The target is a bacterial IrrE N-terminal-like domain-containing protein.

Target sequence: MSILKPYRFYRRESIERRANEILRRMQATPNFAPEWPFEASLVADFLDLGVVWDCIVPDEQGAIAARILPTERLIEINEEIQEKPKGFIESTIAHEIGHWVLHIDHDQLESGASETSENLLDEPFVCRATIEDARLASIEWQAQYFASCLLMPRPILEAKRVGRDLTNWQHLYTIKDELGVSISNLTNRLQELGWISIPKGERTIYPGKAA

Starting minibinder sequence: SMIQEFPDLFIEAFDNGDPELFLATLAGFSAWMSERIGGDEEKRRELDQFSADLRTSFEEENGIKL

The predicted pose of the binder on its target:
Amino acid sequence: MSILKPYRFYRRESIERRANEILRRMQATPNFAPEWPFEASLVADFLDLGVVWDCIVPDEQGAIAARILPTERLIEINEEIQEKPKGFIESTIAHEIGHWVLHIDHDQLESGASETSENLLDEPFVCRATIEDARLASIEWQAQYFASCLLMPRPILEAKRVGRDLTNWQHLYTIKDELGVSISNLTNRLQELGWISIPKGERTIYPGKAA
Amino acid sequence: SMIQEFPDLFIEAFDNGDPELFLATLAGFSAWMSERIGGDEEKRRELDQFSADLRTSFEEENGIKL
Repeated sequence: MSILKPYRFYRRESIERRANEILRRMQATPNFAPEWPFEASLVADFLDLGVVWDCIVPDEQGAIAARILPTERLIEINEEIQEKPKGFIESTIAHEIGHWVLHIDHDQLESGASETSENLLDEPFVCRATIEDARLASIEWQAQYFASCLLMPRPILEAKRVGRDLTNWQHLYTIKDELGVSISNLTNRLQELGWISIPKGERTIYPGKAA
Repeated sequence: SMIQEFPDLFIEAFDNGDPELFLATLAGFSAWMSERIGGDEEKRRELDQFSADLRTSFEEENGIKL
């Protein structure tokens, strides 16, 4: 019996609503108010998920940053990423929370199978010739988009942009430090929102969506 | 190339609730995948199921019937 939901493609607004609802519930719960710089482990705690550090053996595709063990309600973070910046670690945890929220069938939580999560591949949706690879890439994208929404809610970003120029790298580095995320987390989020664009291979940041 | 744009096109179709773009993108994606999987009947069934899942997702996410 599978603990995974049947495959669904979620629109971005639906993913964002789910992330925002969790944050809203946390805000309404004593001792769980979310803060920035962000702490994804507090969200895991709110959802009754453990977060532990452990050694995770690489698979055929390489090193694994983290994984979720749904039947144990446990997110394992690979000890080998301990030296990575805080923003990378927070995004990694938030990504696994995304799988918990979007892809795990909580009513069918009887599988002993481990679920592994990795960053999105270079190619946005299809990186191989198989349907299973396309399905997996979509699932990973959804979890990463969830993480982006959880780490960087629109109201928080609106507050951080006041008095700043989002096309100025120094301003973006200041914002990412205040949020506790990586610079790539921030620039990807701002582009997903349509607030800036950074054409491939360029360092110049343009206001608004790409043409 | 259109093949490299399929994920972006699906995202756009879903976000805008655009059934014409969705169906055109699904048809293009299915044709592209069919060419790569050839006559493999198991992979054909997987493609059909994936396409059905995308249709169901679109209908449920946007409150419409295709």

All structures and binding effects here are model predictions, so experiments might show something different.

In the first step, the binder mutation D15A appears to compromise predicted binding severely. On helix 1, D15 forms a salt bridge with target R12 and hydrogen-bonds to that residue's backbone. The variant cannot be placed reliably, but an alanine side chain can make neither interaction, which probably explains the loss. The starting sequence remains the working design.

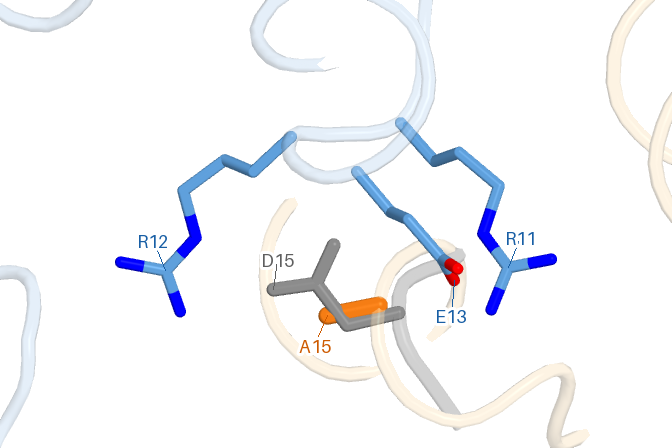
D15A is laid onto the earlier pose near target R11, R12 and E13, with the old side chain gray, the new one orange and target residues blue. In every panel, a dashed line is a polar contact in that particular model; the description keeps to bonds found in a majority of the models.

Predicted affinity after F50K and L54D, both on helix 3, is greatly reduced. Binder F50 rests against target Y7, I131 and R135, and L54 against target Y7 and F9. The model finds no convincing arrangement for the variant. Placing charges on this largely nonpolar surface is a likely cause, though neither mutation can be blamed alone. Both are dropped.

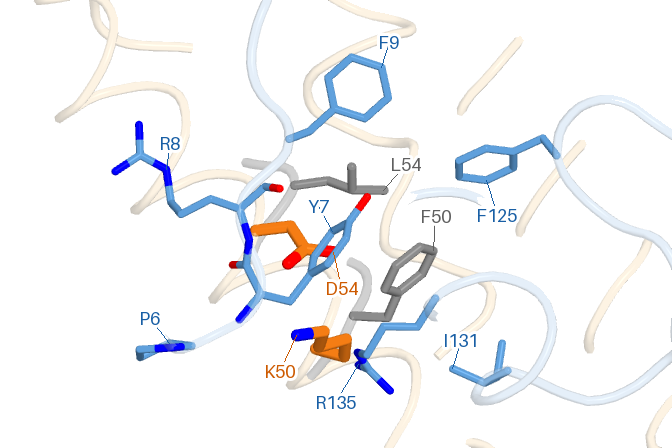
F50K and L54D are overlaid on the earlier pose beside target Y7, F9, I131 and R135.

Where K43Y is made on helix 3, modelled affinity is preserved. The lysine only grazes target I131, while the tyrosine lies against target P124 and R128. Binder P7 meanwhile loses its contact with target F125. The exchange brings no clear benefit, so K43 stays.

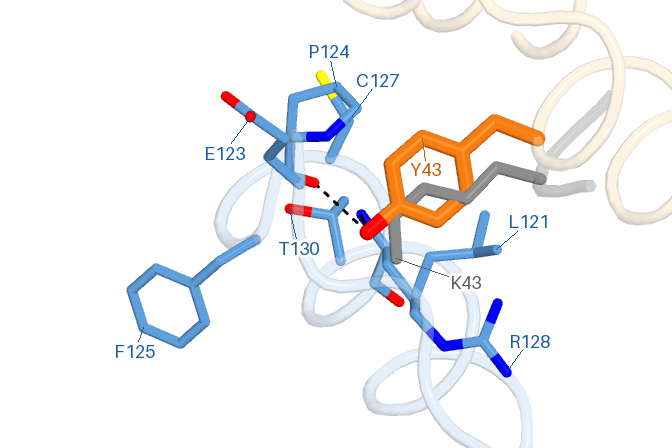
K43Y is shown with target P124, F125 and R128.

In the model, P7L appears to boost binding greatly. On helix 1, the proline touches only target F125, whereas leucine reaches target F9, A137, S138 and W141. Binder I3 also gains contact with target D133 and A134, and binder F29 with A134, although L54 loses target Y7. The larger hydrophobic side chain plausibly fills the space between the target's F9 loop and the helix carrying W141. P7L enters the working design.

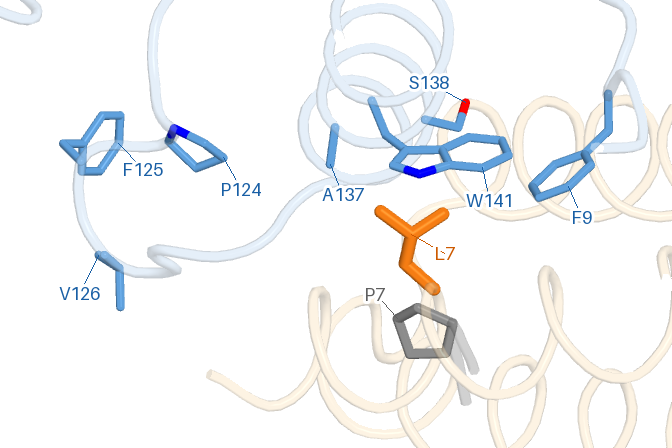
P7L is shown among target F9, F125, A137, S138 and W141.

Computed affinity after D15N and F29Q is improved. Binder N15 gives up the salt bridge to target R12 and a backbone hydrogen bond to target R11, but still lies against R12 and bonds to its backbone. On helix 2, Q29 only brushes target A134, where F29 made fuller contact. Nearby, binder W32 shifts from target A129 to T130 and L54 regains target Y7, while binder L7 and L47 loosen from target W141 and I131, respectively. Credit cannot be split between the mutations, but a charge at position 15 seems dispensable. Both are carried forward.

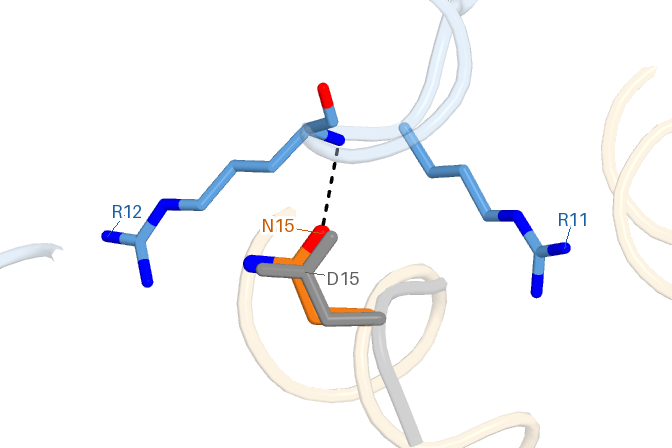
D15N is shown beside target R11 and R12.

Where L7A and E46S are made together, predicted affinity falls sharply, and the binder has no dependable placement. Serine on helix 3 removes a negative charge close to target E132, which should do little harm. Alanine removes most of the side chain that meets target F9, A137 and S138, making it the likelier cause, though this step does not isolate it. Neither is kept.

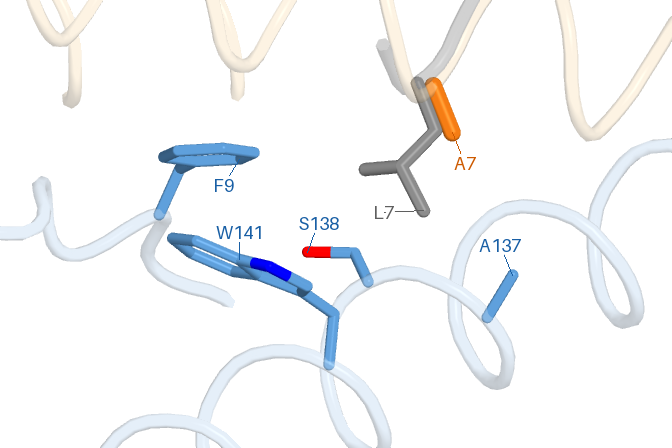
L7A is shown with target F9, A137, S138 and W141.

By the model's estimate, E61D appears to compromise binding. On helix 3, E61 forms a salt bridge with target R8, lies along target Y10 and R11, and hydrogen-bonds to target R11 and S14. Aspartate retains only the salt bridge, and binder N62 also loses its hydrogen bond to R11. A side chain one carbon shorter apparently cannot reach the rest of this network. E61 stays.

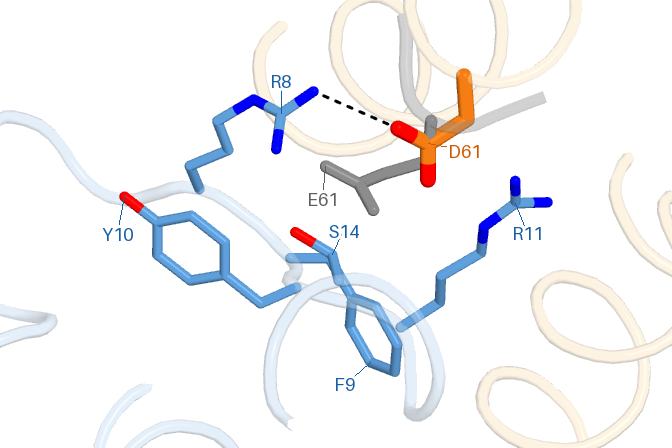
E61D is shown against target R8, Y10, R11 and S14.

Expected affinity after I11Q and E60A is much reduced. On helix 1, Q11 still meets target F9 and W141, but puts a polar amide where isoleucine offered these rings a hydrocarbon surface. On helix 3, A60 loses the salt bridge to target R8. Binder F14 also slips off target R11. Either mutation could account for the decline, and both are discarded.

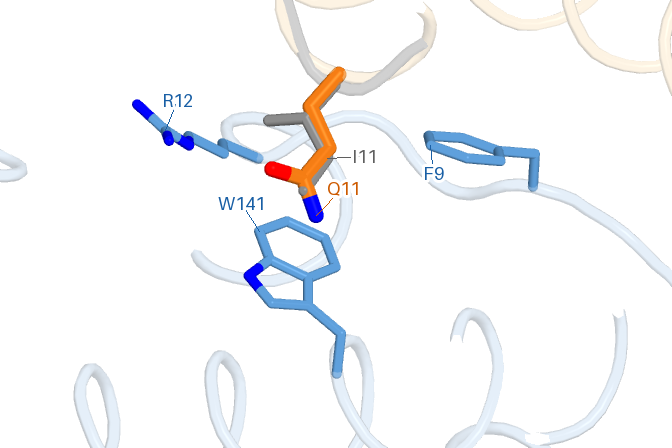
I11Q is shown with target F9, R12 and W141.

Where R36K is paired with E61D, modelled affinity drops steeply. On helix 2, R36 only skims target C127 and T130, and lysine skims T130 alone. Binder D61 again keeps just the salt bridge to target R8, and N62 again loses target R11, although L47 gains contact with target I131. The pair fares worse than E61D alone, a difference the slight contacts at position 36 do not explain. The working design is unchanged.

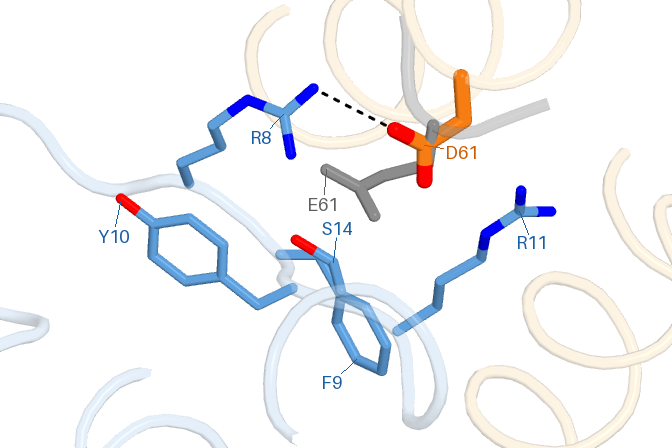
E61D, from the pair with R36K, is shown near target R8, Y10, R11 and S14.

On its own, L7A appears to weaken predicted binding greatly. Alanine hardly reaches target A137 and no longer meets target F9 or S138, and binder F14 loses target R11. This mutation is thus enough for a large loss without E46S, which suggests that position 7 needs hydrophobic bulk. L7 is retained.

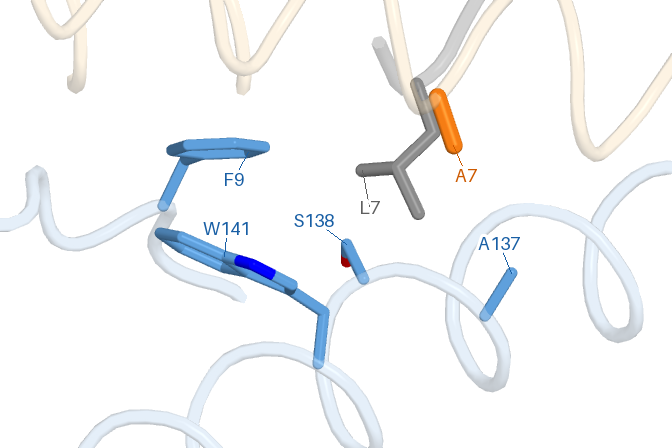
The single mutation L7A is shown facing target F9, A137, S138 and W141.

Computed affinity after F50H is essentially unchanged. Histidine keeps the contacts with target Y7, I131 and R135, loses target A134 and adds a hydrogen bond to R135. Binder D53 gains a salt bridge with R135, while N15 sits less closely against target R12. A more polar ring seems acceptable here but brings no clear advantage, so F50 stays.

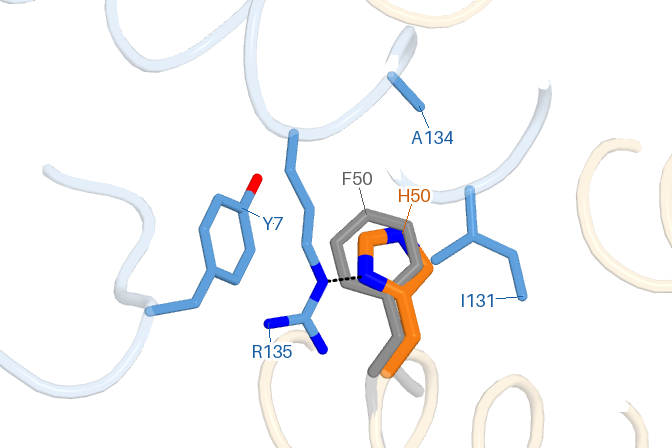
F50H is shown among target Y7, I131, A134 and R135.

Where E60W and E61L are made, predicted affinity plunges, and the model cannot settle on a bound arrangement. Both glutamates form salt bridges with target R8, and E61 adds hydrogen bonds to target R11 and S14. Hydrophobic replacements are probably a poor match for this basic, polar patch. Neither is adopted.

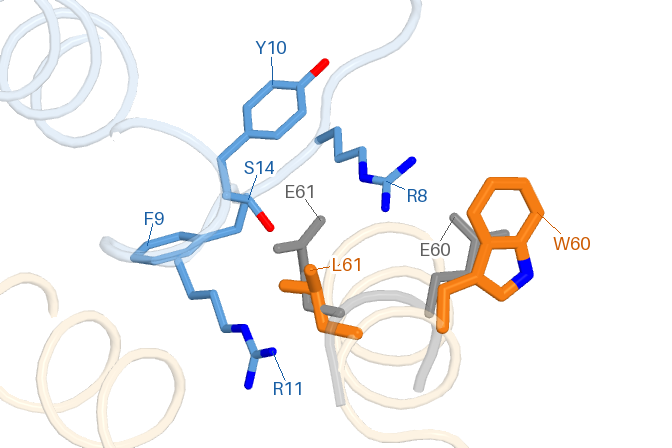
E60W and E61L are laid onto the earlier pose beside target R8, Y10, R11 and S14.

In the calculation, L47I on helix 3 appears to compromise binding. Leucine only grazes target I131, whereas isoleucine makes fuller contact, and binder E46 is no longer close to the like charge of target E132. Both changes look favorable, so the contacts do not explain the result. L47 stays.

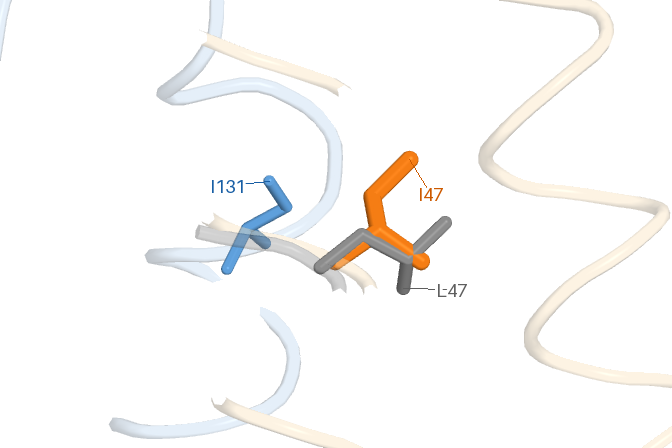
L47I is shown next to target I131.

Modelled affinity after R36D is about the same. Arginine makes only glancing contact with target C127 and T130, and aspartate only with T130. Tolerance of a charge reversal suggests that this side chain contributes little directly to the interface. The working design keeps R36.

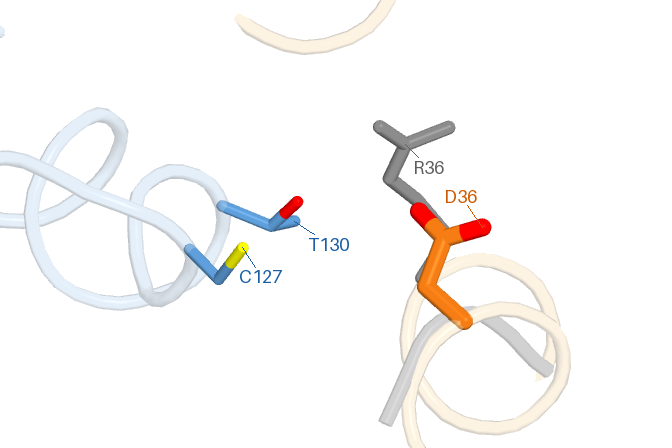
R36D is shown near target C127 and T130.

Where N15F is made, expected affinity falls a long way. Phenylalanine still lies against target R12 but loses the hydrogen bond to its backbone. Aspartate and asparagine both make that bond, while alanine and phenylalanine cannot and both fare badly, so the bond is probably what matters at this position. N15 is retained.

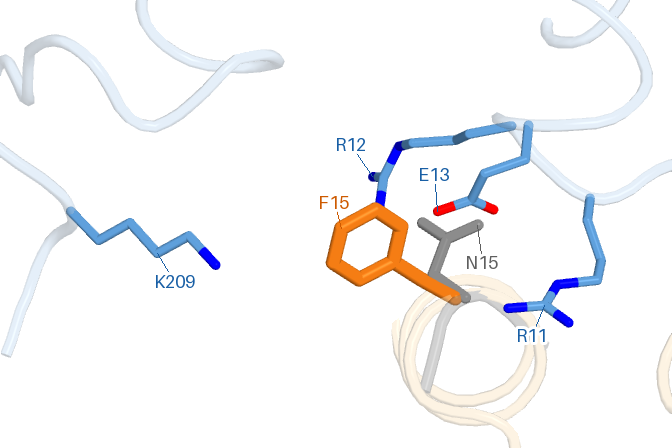
N15F is shown with target R11, R12, E13 and K209.

Taken alone, E61L appears to compromise predicted binding severely. Leucine still touches target R11 and bonds to it through the binder's backbone, but loses the salt bridge to target R8 and the hydrogen bonds to target S14 and the R11 backbone. Binder F14 and N15 also loosen from target R11 and R12, respectively. Together with E61D, this suggests that both the carboxylate and its reach matter. E61 stays.

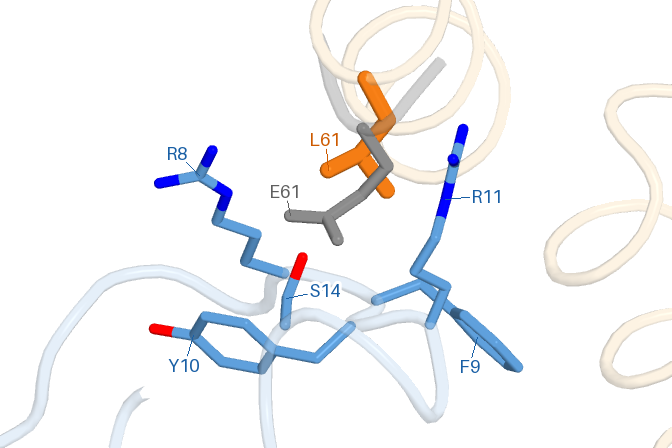
E61L is shown against target R8, Y10, R11 and S14.

Predicted affinity after F14T on helix 1 is greatly reduced. Threonine touches target F9 and R11 as phenylalanine does, and binder E61 gains some contact with target R8, so the contacts alone do not explain the loss. A small polar side chain may simply cover the target's ring and arginine less well than a broad aromatic one. The mutation is dropped.

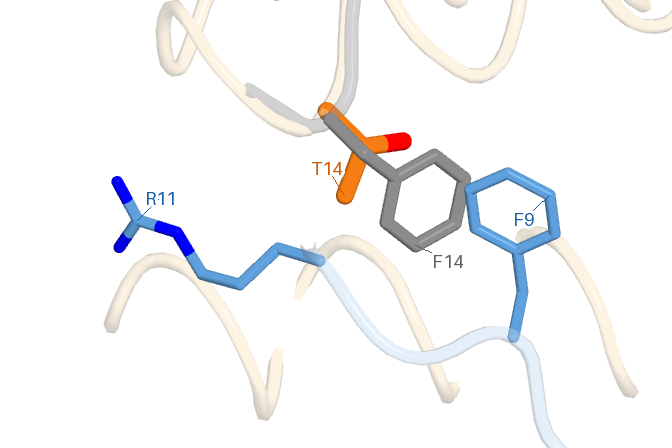
F14T is shown beside target F9 and R11.

The best design overall carries P7L, D15N and F29Q. It is predicted to bind far better than the start, with a confidently modelled interface.

Final sequence: SMIQEFLDLFIEAFNNGDPELFLATLAGQSAWMSERIGGDEEKRRELDQFSADLRTSFEEENGIKL

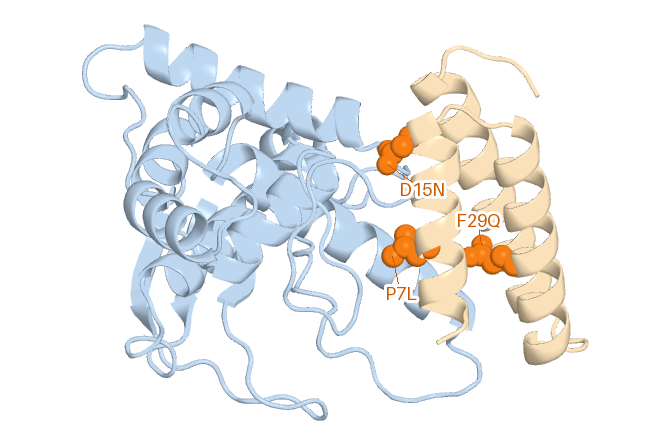
The whole final complex is shown with the target pale blue, the binder pale orange and the side chains changed by P7L, D15N and F29Q as orange spheres.

The predictions favor a binder that surrounds target F9 with nonpolar side chains, here L7, F10, I11, F14 and L54. Leucine at position 7, which also reaches target A137 and S138, gives the clearest gain, and phenylalanine does much better than threonine at 14. Binder position 50 accepts either phenylalanine or histidine against target Y7, I131 and R135.

Beside that patch, the predictions favor well-placed polar groups. These are asparagine or aspartate at binder position 15, bonding to the backbone of target R12, and glutamate at 61, reaching target R8, R11 and S14. The salt bridge from binder E60 to R8 may also help, though it is never tested alone.

The changes to avoid are shrinking binder position 7 or 14, making 15 or 61 nonpolar, shortening E61 and replacing L47 with isoleucine. Paired mutations also caution against charges at 50 and 54 and a polar residue at 11. Binder positions 36 and 43 tolerate the single mutations tried, but offer no predicted gain.